Researcher: A tyrosine sits near a proline in a site bordered by arginines on the target, a 4Fe-4S ferredoxin from Chlorobaculum.

The target sequence is: MNDKNQRRKRRLTVPRAEIAWYPVIDAELCNSCLSCYNYCPKDVFASAKAEEGLRRRPKMEVANPYRCIVLCSACEQECAAGAISFPSPEEFEQFVEYLD

The starting minibinder, our first reference, is: QEELRVLKKMLREMREILEAEGNLLYLMVALALESDSPEELRRTMERVIDLAEASGNMSPSMRRHIMMMETFLQFPPDEFPNQ

This is the structural model for those sequences.
């Protein structure tokens, strides 16, 4: 993409809360390292509260799923445990339109 | 405001990546972080992306962070949290 002339702008075609784009955390894989929490500028993640007897480490949770930027998946690679996944981006292109 | 906070957090992370990799572009980002103008911060974000891509020296960490910043720049700020 050309630099200044080609950074196309996008708009959502429906309200954000109607778009199921957000990370999903596999609790079996999550090791609670906090990398996703520290990395995300949108405060999507939080540390889950410790539960009596069953959790020695709080697990990460998606506290604010709709703060996730639609089609952003940068945190997936920040998770060394491979616990974060995203939906297929092709199914979500219908929710964005270009502003030309 | 939220846009300013998000812009500064993304640029602080960019600065840390650049500095850890010995890329002197971190100095341009550090100077821009003294501003409270979202317009200046967005402009700096665009410039650092373009300069890093033009250099051809993009580590996996840099590439990943740039992709997030690109995605943010494509959507107006008030479309993400409050739609």
């Amino acid at each position: 993409m050309n630099d200044k002339n080609q950074r196309r702008k996008r708009r959502l075609t429906v309200p954000r809360a109607e778009i199921a784009w957000y990370p999903v955390i596999d609790a079996e894989l999550c090791n609670s390292c906090l990398s996703c929490y520290n990395y995300c500028p949108k405060d999507v993640f939080a540390s889950a509260k410790a539960e009596e007897g069953l959790r020695r480490r709080p697990k990460m949770e998606v506290a604010n799923p709709y703060r996730c930027i639609v089609l952003c998946s940068a945190c997936e690679q920040e998770c060394a445990a491979g616990a974060i996944s995203f939906p297929s981006p092709e199914e979500f292109e219908q929710f964005v339109e270009y502003l030309d | 405001q939220e846009e300013l906070r998000v812009l500064k957090k993304m640029l602080r992370e960019m600065r840390e990546i650049l500095e850890a990799e010995g890329n002197l572009l971190y100095l341009m980002v550090a100077l821009a972080l003294e501003s409270d103008s979202p317009e200046e911060l967005r402009r700096t974000m665009e410039r650092v992306i373009d300069l890093a891509e033009a250099s051809g020296n993009m580590s996996p960490s840099m590439r990943r962070h740039i992709m997030m910043m690109e995605t943010f720049l494509q959507f107006p700020p008030d479309e993400f949290p409050n739609q």

What does binder substitution L31A do?

Modeller: Every structure and outcome here is computed, with effects judged from predicted interfaces and nothing measured in a lab. Binder L31, in helix 2, has no steady target contact, yet the mutant ranks worse. Alanine makes none either, so contacts don't explain it; leucine may support the fold.

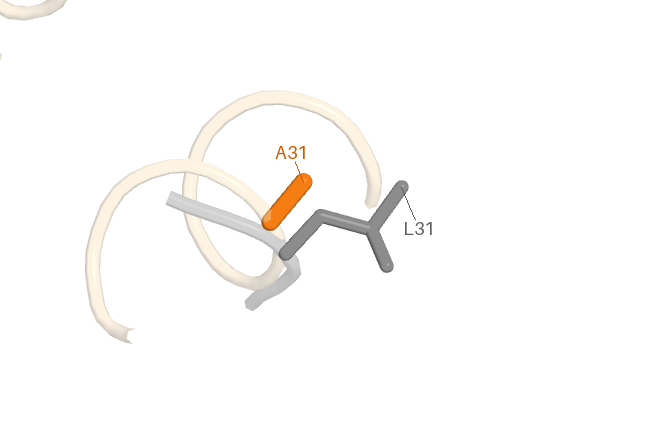
L31A, with no target residue near enough to draw; close-ups show old side chains gray, new ones orange and target residues blue. Dashes in these pictures mark polar contacts in a single prediction; the text counts only contacts that most of the models share.

Researcher: What about R64I, in helix 4?

Modeller: Binder R64 rests against target A74 and Q77 and forms a salt bridge with E78. Predicted affinity is about unchanged. Isoleucine keeps the packing without the bridge, suggesting that this charge pair adds little.

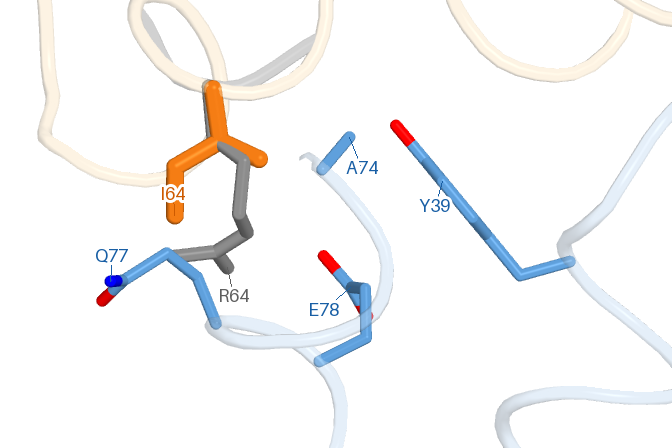
R64I with target Y39, A74, Q77 and E78.

Researcher: And R5Q, in helix 1?

Modeller: Binder R5 pairs with target D43 but lies near the target's positive R67. The mutant ranks about the same. Glutamine has no lasting contact, so the lost attraction and relieved repulsion may cancel.

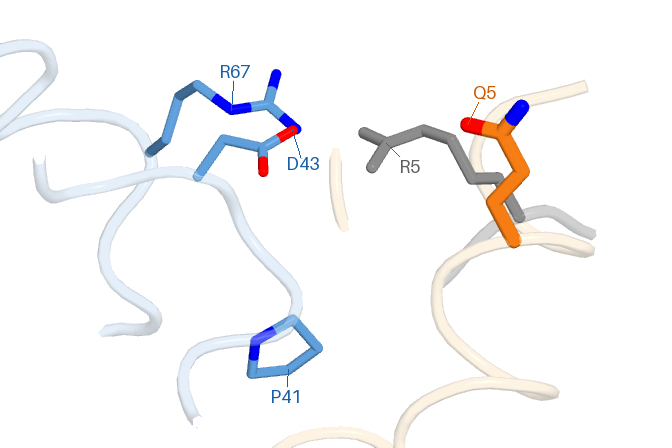
R5Q beside target P41, D43 and R67.

Researcher: What happens with F80S, in the tail?

Modeller: Binder F80 leans on target I69. Computed binding holds roughly level. Serine only grazes target K42, and binder E2 and E79 each lose a polar contact, so the ring appears dispensable.

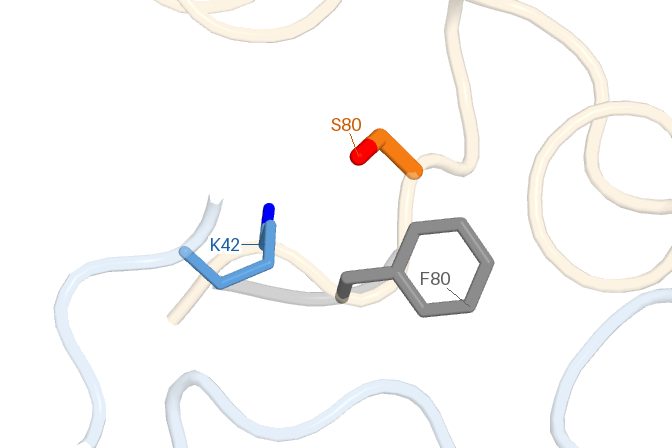
F80S near target K42, with the old binder overlaid on the new pose.

Researcher: How does Q74N, at the end of helix 4, fare?

Modeller: Binder Q74 lies against target R10 and hydrogen-bonds to it, both backbone to backbone and through a side chain. Predicted affinity decreases. Asparagine keeps the backbone bond and touches target R8 and R10, but the other hydrogen bond disappears, as does binder E70's salt bridge to target R7. The shorter amide probably lacks the reach.

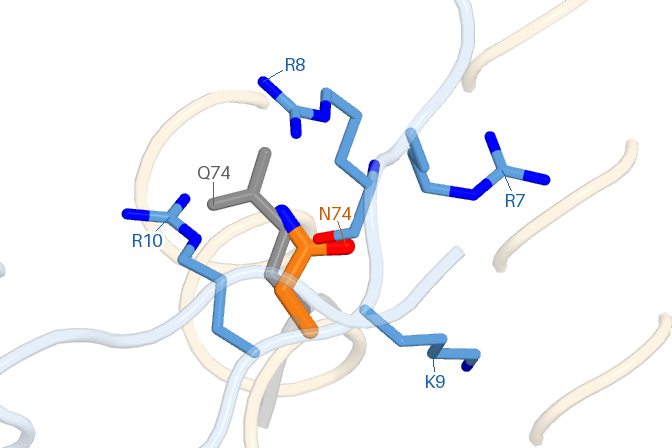
Q74N alongside target R7, R8, K9 and R10.

Researcher: And D50E, in helix 3?

Modeller: Binder D50 forms a salt bridge with target R7. The mutant is predicted to bind far worse, and it cannot be placed confidently on the target. Since the charge is preserved, the length and geometry of the acid likely matter.

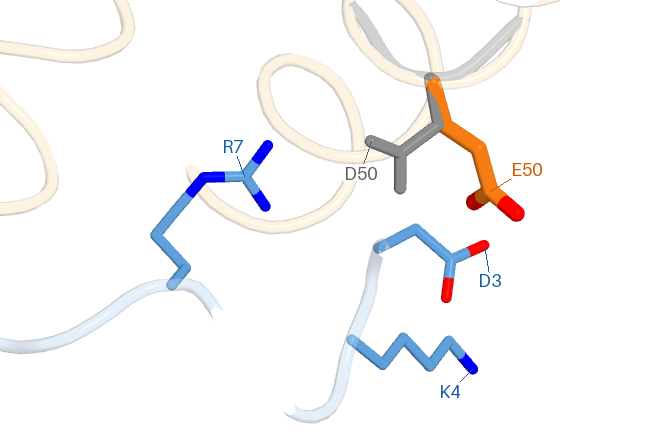
D50E overlaid on the reference pose, with target D3, K4 and R7.

Researcher: What about R5V together with P76S?

Modeller: Binder R5 bridges to target D43, while P76, in the binder's tail, just brushes target R10. Computed binding goes down sharply, leaving no reliable pose. Proline may hold the tail in shape, and valine suits helices poorly, but neither substitution is isolated.

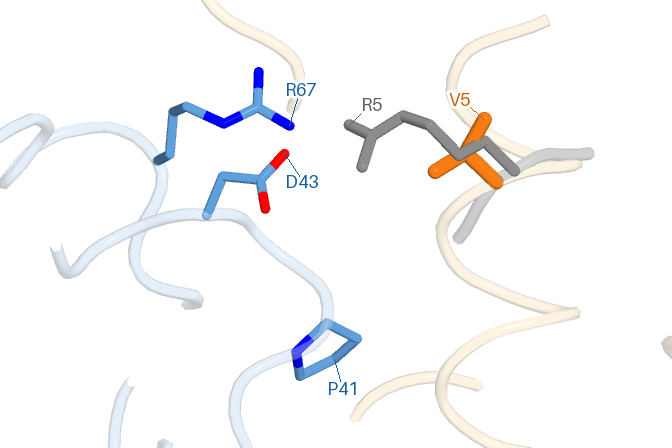
R5V with target P41, D43 and R67.

Researcher: And R5Q combined with E46S?

Modeller: Binder R5 has that D43 bridge, and binder E46, in helix 3, lies along target R7. This mutant is expected to be a weaker binder. Glutamine again makes no steady contact, serine hydrogen-bonds to R7, and binder F75 and F80 leave target I69. R5Q alone is neutral, which points to E46S; a longer, acidic side chain may suit the arginine better.

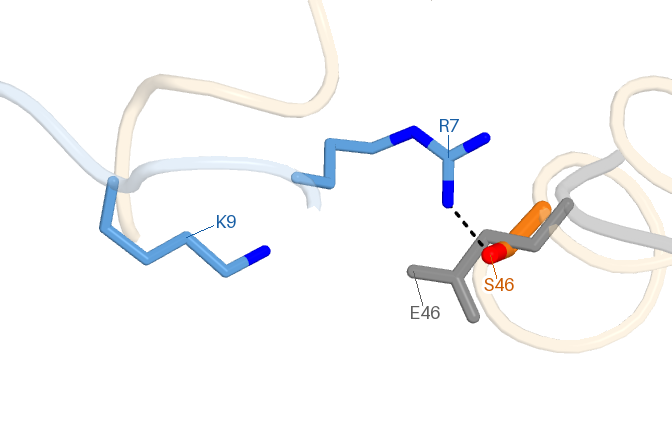
E46S beside target R7 and K9.

Researcher: What does F80Y do?

Modeller: It adds a hydroxyl to the binder ring that touches target I69. The ranking barely moves. Tyrosine contacts target L12, R16 and I69 and hydrogen-bonds to the V70 backbone. With serine also neutral, this position seems to contribute little, whatever it touches.

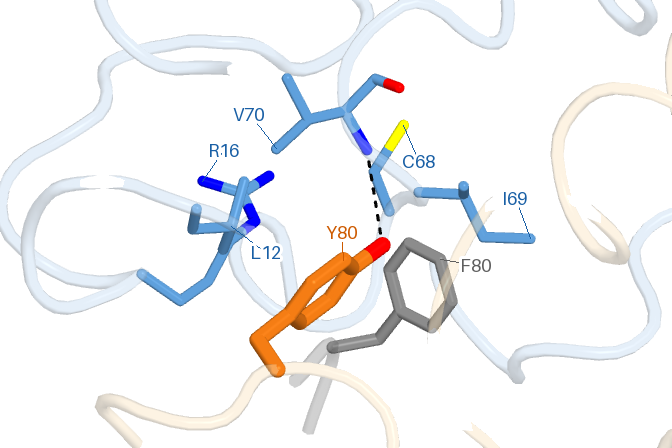
F80Y with target L12, R16, C68, I69 and V70, the old binder overlaid on the new pose.

Researcher: What of D50M with P76T?

Modeller: Binder D50 pairs with target R7, and binder P76 skims target R10. The mutant ranks far worse, with no trustworthy placement. Methionine cannot form the salt bridge, and threonine may loosen the tail. D50E already marks position 50 as sensitive, but these effects cannot be separated.

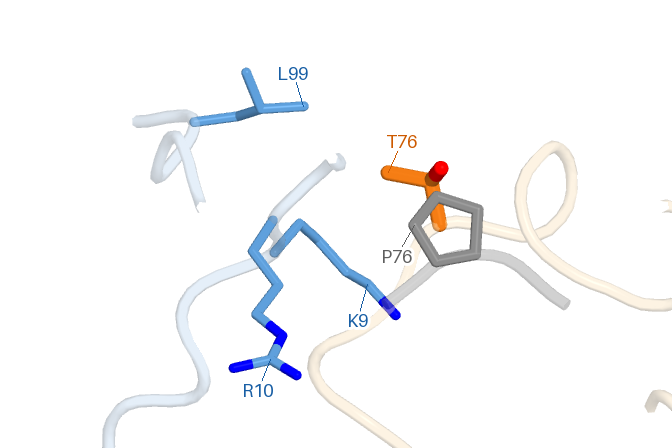
P76T near target K9, R10 and L99.

Researcher: How about F72N?

Modeller: Binder F72 meets target I69 from helix 4. Predicted affinity decreases steeply, and no dependable pose emerges. A small polar amide probably cannot replace the ring's cover of this nonpolar patch.

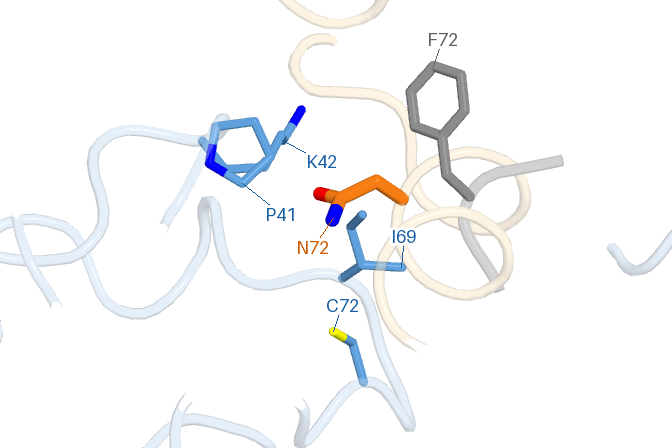
F72N overlaid on the reference pose, with target P41, K42, I69 and C72.

Researcher: And H65W, on the same helix?

Modeller: Binder H65 sits against target Y39 and hydrogen-bonds to it. The mutant is expected to be a much weaker binder, and its position on the target is uncertain. Tryptophan may be too bulky to fit beside the tyrosine and keep that bond.

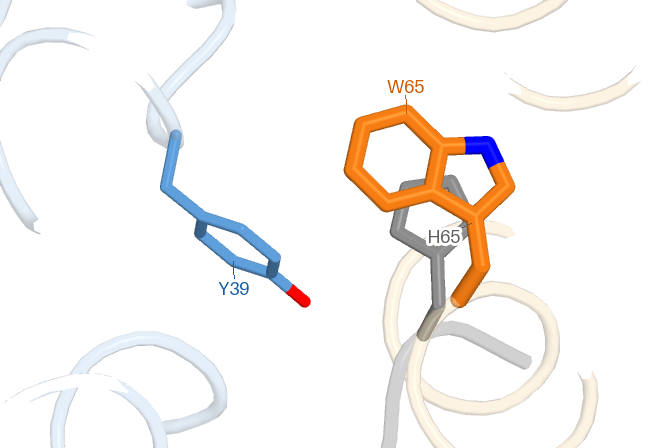
H65W beside target Y39.

Researcher: What about S61K together with P81H?

Modeller: Binder S61, in helix 4, has no persistent contact, and P81, in the tail, only grazes target K42 and R67. Computed binding goes up, and this mutant becomes the reference. Lysine forms a salt bridge with target E78, histidine makes no steady contact, and binder T71 leaves target C72. The new charge pair is a plausible cause, though neither substitution appears alone.

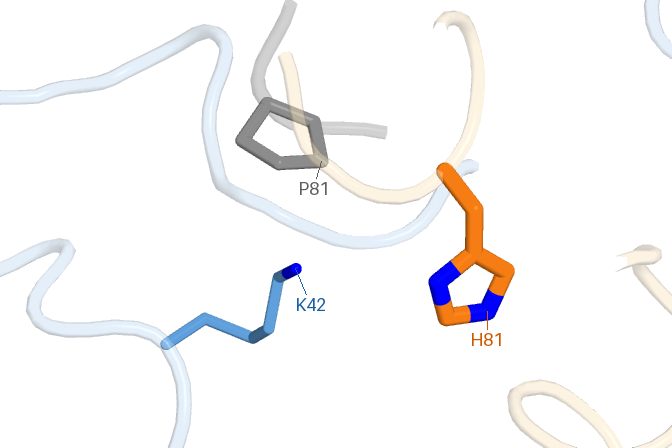
P81H near target K42, with the old binder overlaid on the new pose.

Researcher: How does E13R fare?

Modeller: Binder E13, in helix 1, rests on target Y39. The mutant is predicted to bind worse. Arginine keeps that contact and pairs with target E78, but binder K61 loses its own bridge there. The positive side chains probably compete for the same acid.

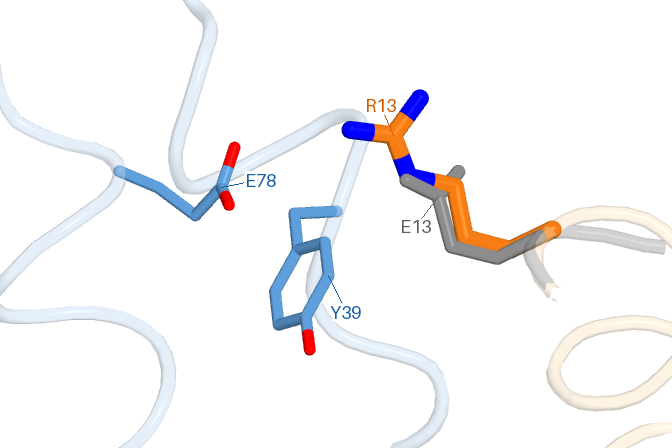
E13R with target Y39 and E78.

Researcher: And V6Y, also in helix 1?

Modeller: Binder V6 lies against target K42. Computed binding goes down a long way, with no credible pose to inspect. A large ring may crowd the target loop and keep the helix from settling against it.

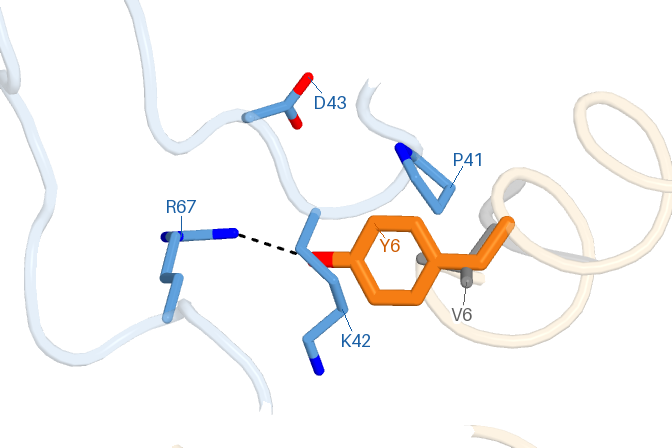
V6Y beside target P41, K42, D43 and R67.

Researcher: What does L25S do?

Modeller: Binder L25, in helix 2, has no regular contact with the target. Predicted affinity stays about the same. Serine has none either. Elsewhere, binder R64 regains its bridge to target E78 and binder T71 touches target C72 again, without evident benefit, so the reference keeps leucine.

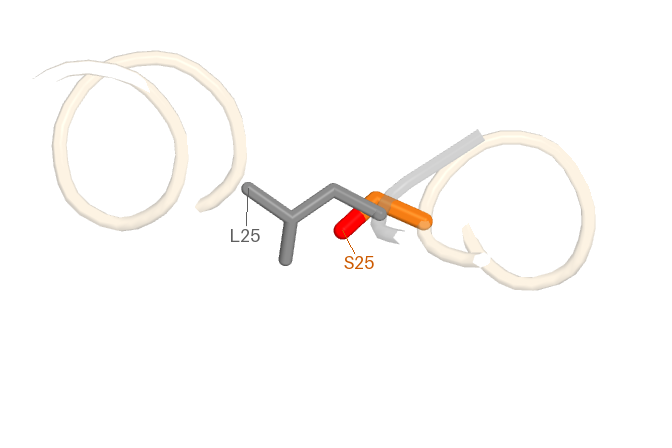
L25S, with no target residue near enough to draw.

Researcher: What about R64A?

Modeller: In the current reference, binder R64 touches only target Q77. The mutant ranks better and becomes the reference. Alanine keeps that contact, and binder T71 returns to target C72. With binder K61 now serving target E78, a small, helix-friendly residue may relieve crowding or repulsion beside the lysine. The neutral isoleucine is bulkier and belongs to a design without K61.

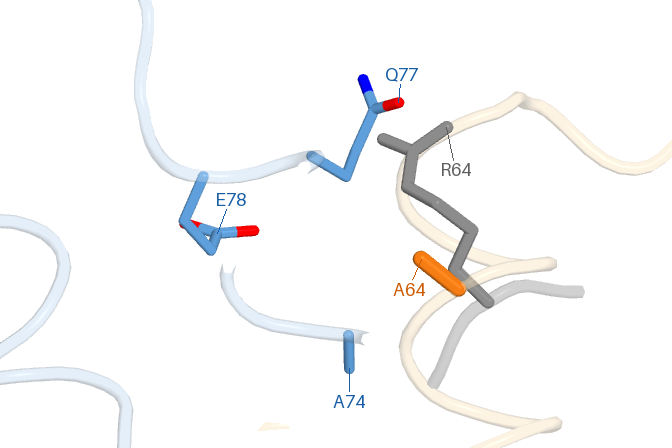
R64A with target A74, Q77 and E78.

Researcher: And T71L?

Modeller: Binder T71, in helix 4, touches target C72. Predicted affinity increases, and the substitution is kept. Leucine reaches both C72 and the target's own L71. Binder M67 also gains target S73 and A74, and binder F75 gains target V96, although binder K9 and M68 give up some packing. A longer nonpolar side chain probably fills this patch better, and leucine favors helices more than threonine does.

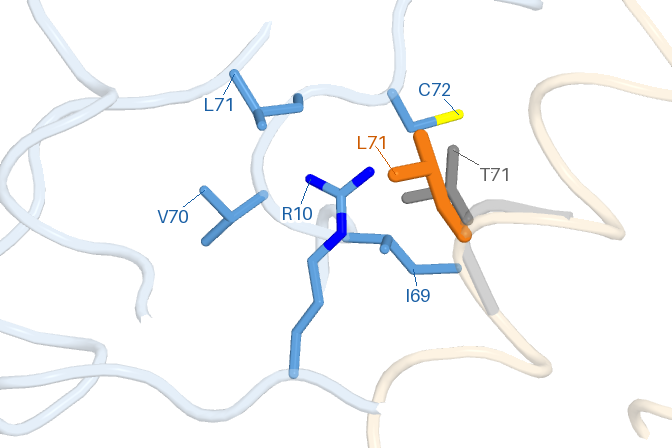
T71L with target R10, I69, V70, L71 and C72.

Researcher: Which design is best overall?

Modeller: The one carrying S61K, R64A, T71L and P81H. It is predicted to bind far better than the start, with a confidently modelled interface.

Its sequence is: QEELRVLKKMLREMREILEAEGNLLYLMVALALESDSPEELRRTMERVIDLAEASGNMSPKMRAHIMMMELFLQFPPDEFHNQ

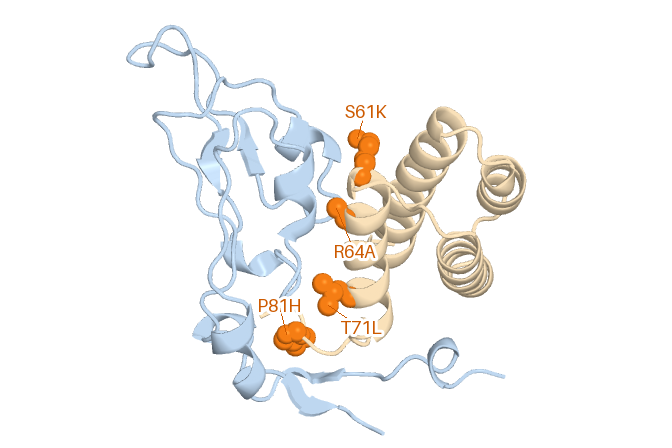
The whole final complex, with the target pale blue, the binder pale orange and side chains that differ from the start as orange spheres.

Researcher: What does this target want from a binder?

Modeller: The predictions favor a largely nonpolar face on helix 4: binder F72 on target I69, leucine at 71 on target L71 and C72, and binder M67 and M68 alongside. They favor histidine at 65 against target Y39, and a small residue at 64 beside a lysine at 61 that reaches target E78. The target's basic stretch appears to suit binder D50, E46 and E70 around its R7, and binder Q74 against its R10. In helix 1, compact V6 fits beside target P41 and K42.

The predictions disfavor large rings at binder positions 6 and 65, a small polar residue at 72, a longer acid at 50, a shorter amide at 74, a competing positive charge at 13, and trimming L31. Positions 25 and 80 look tolerant, while P76 is safer kept, although its own role is never isolated.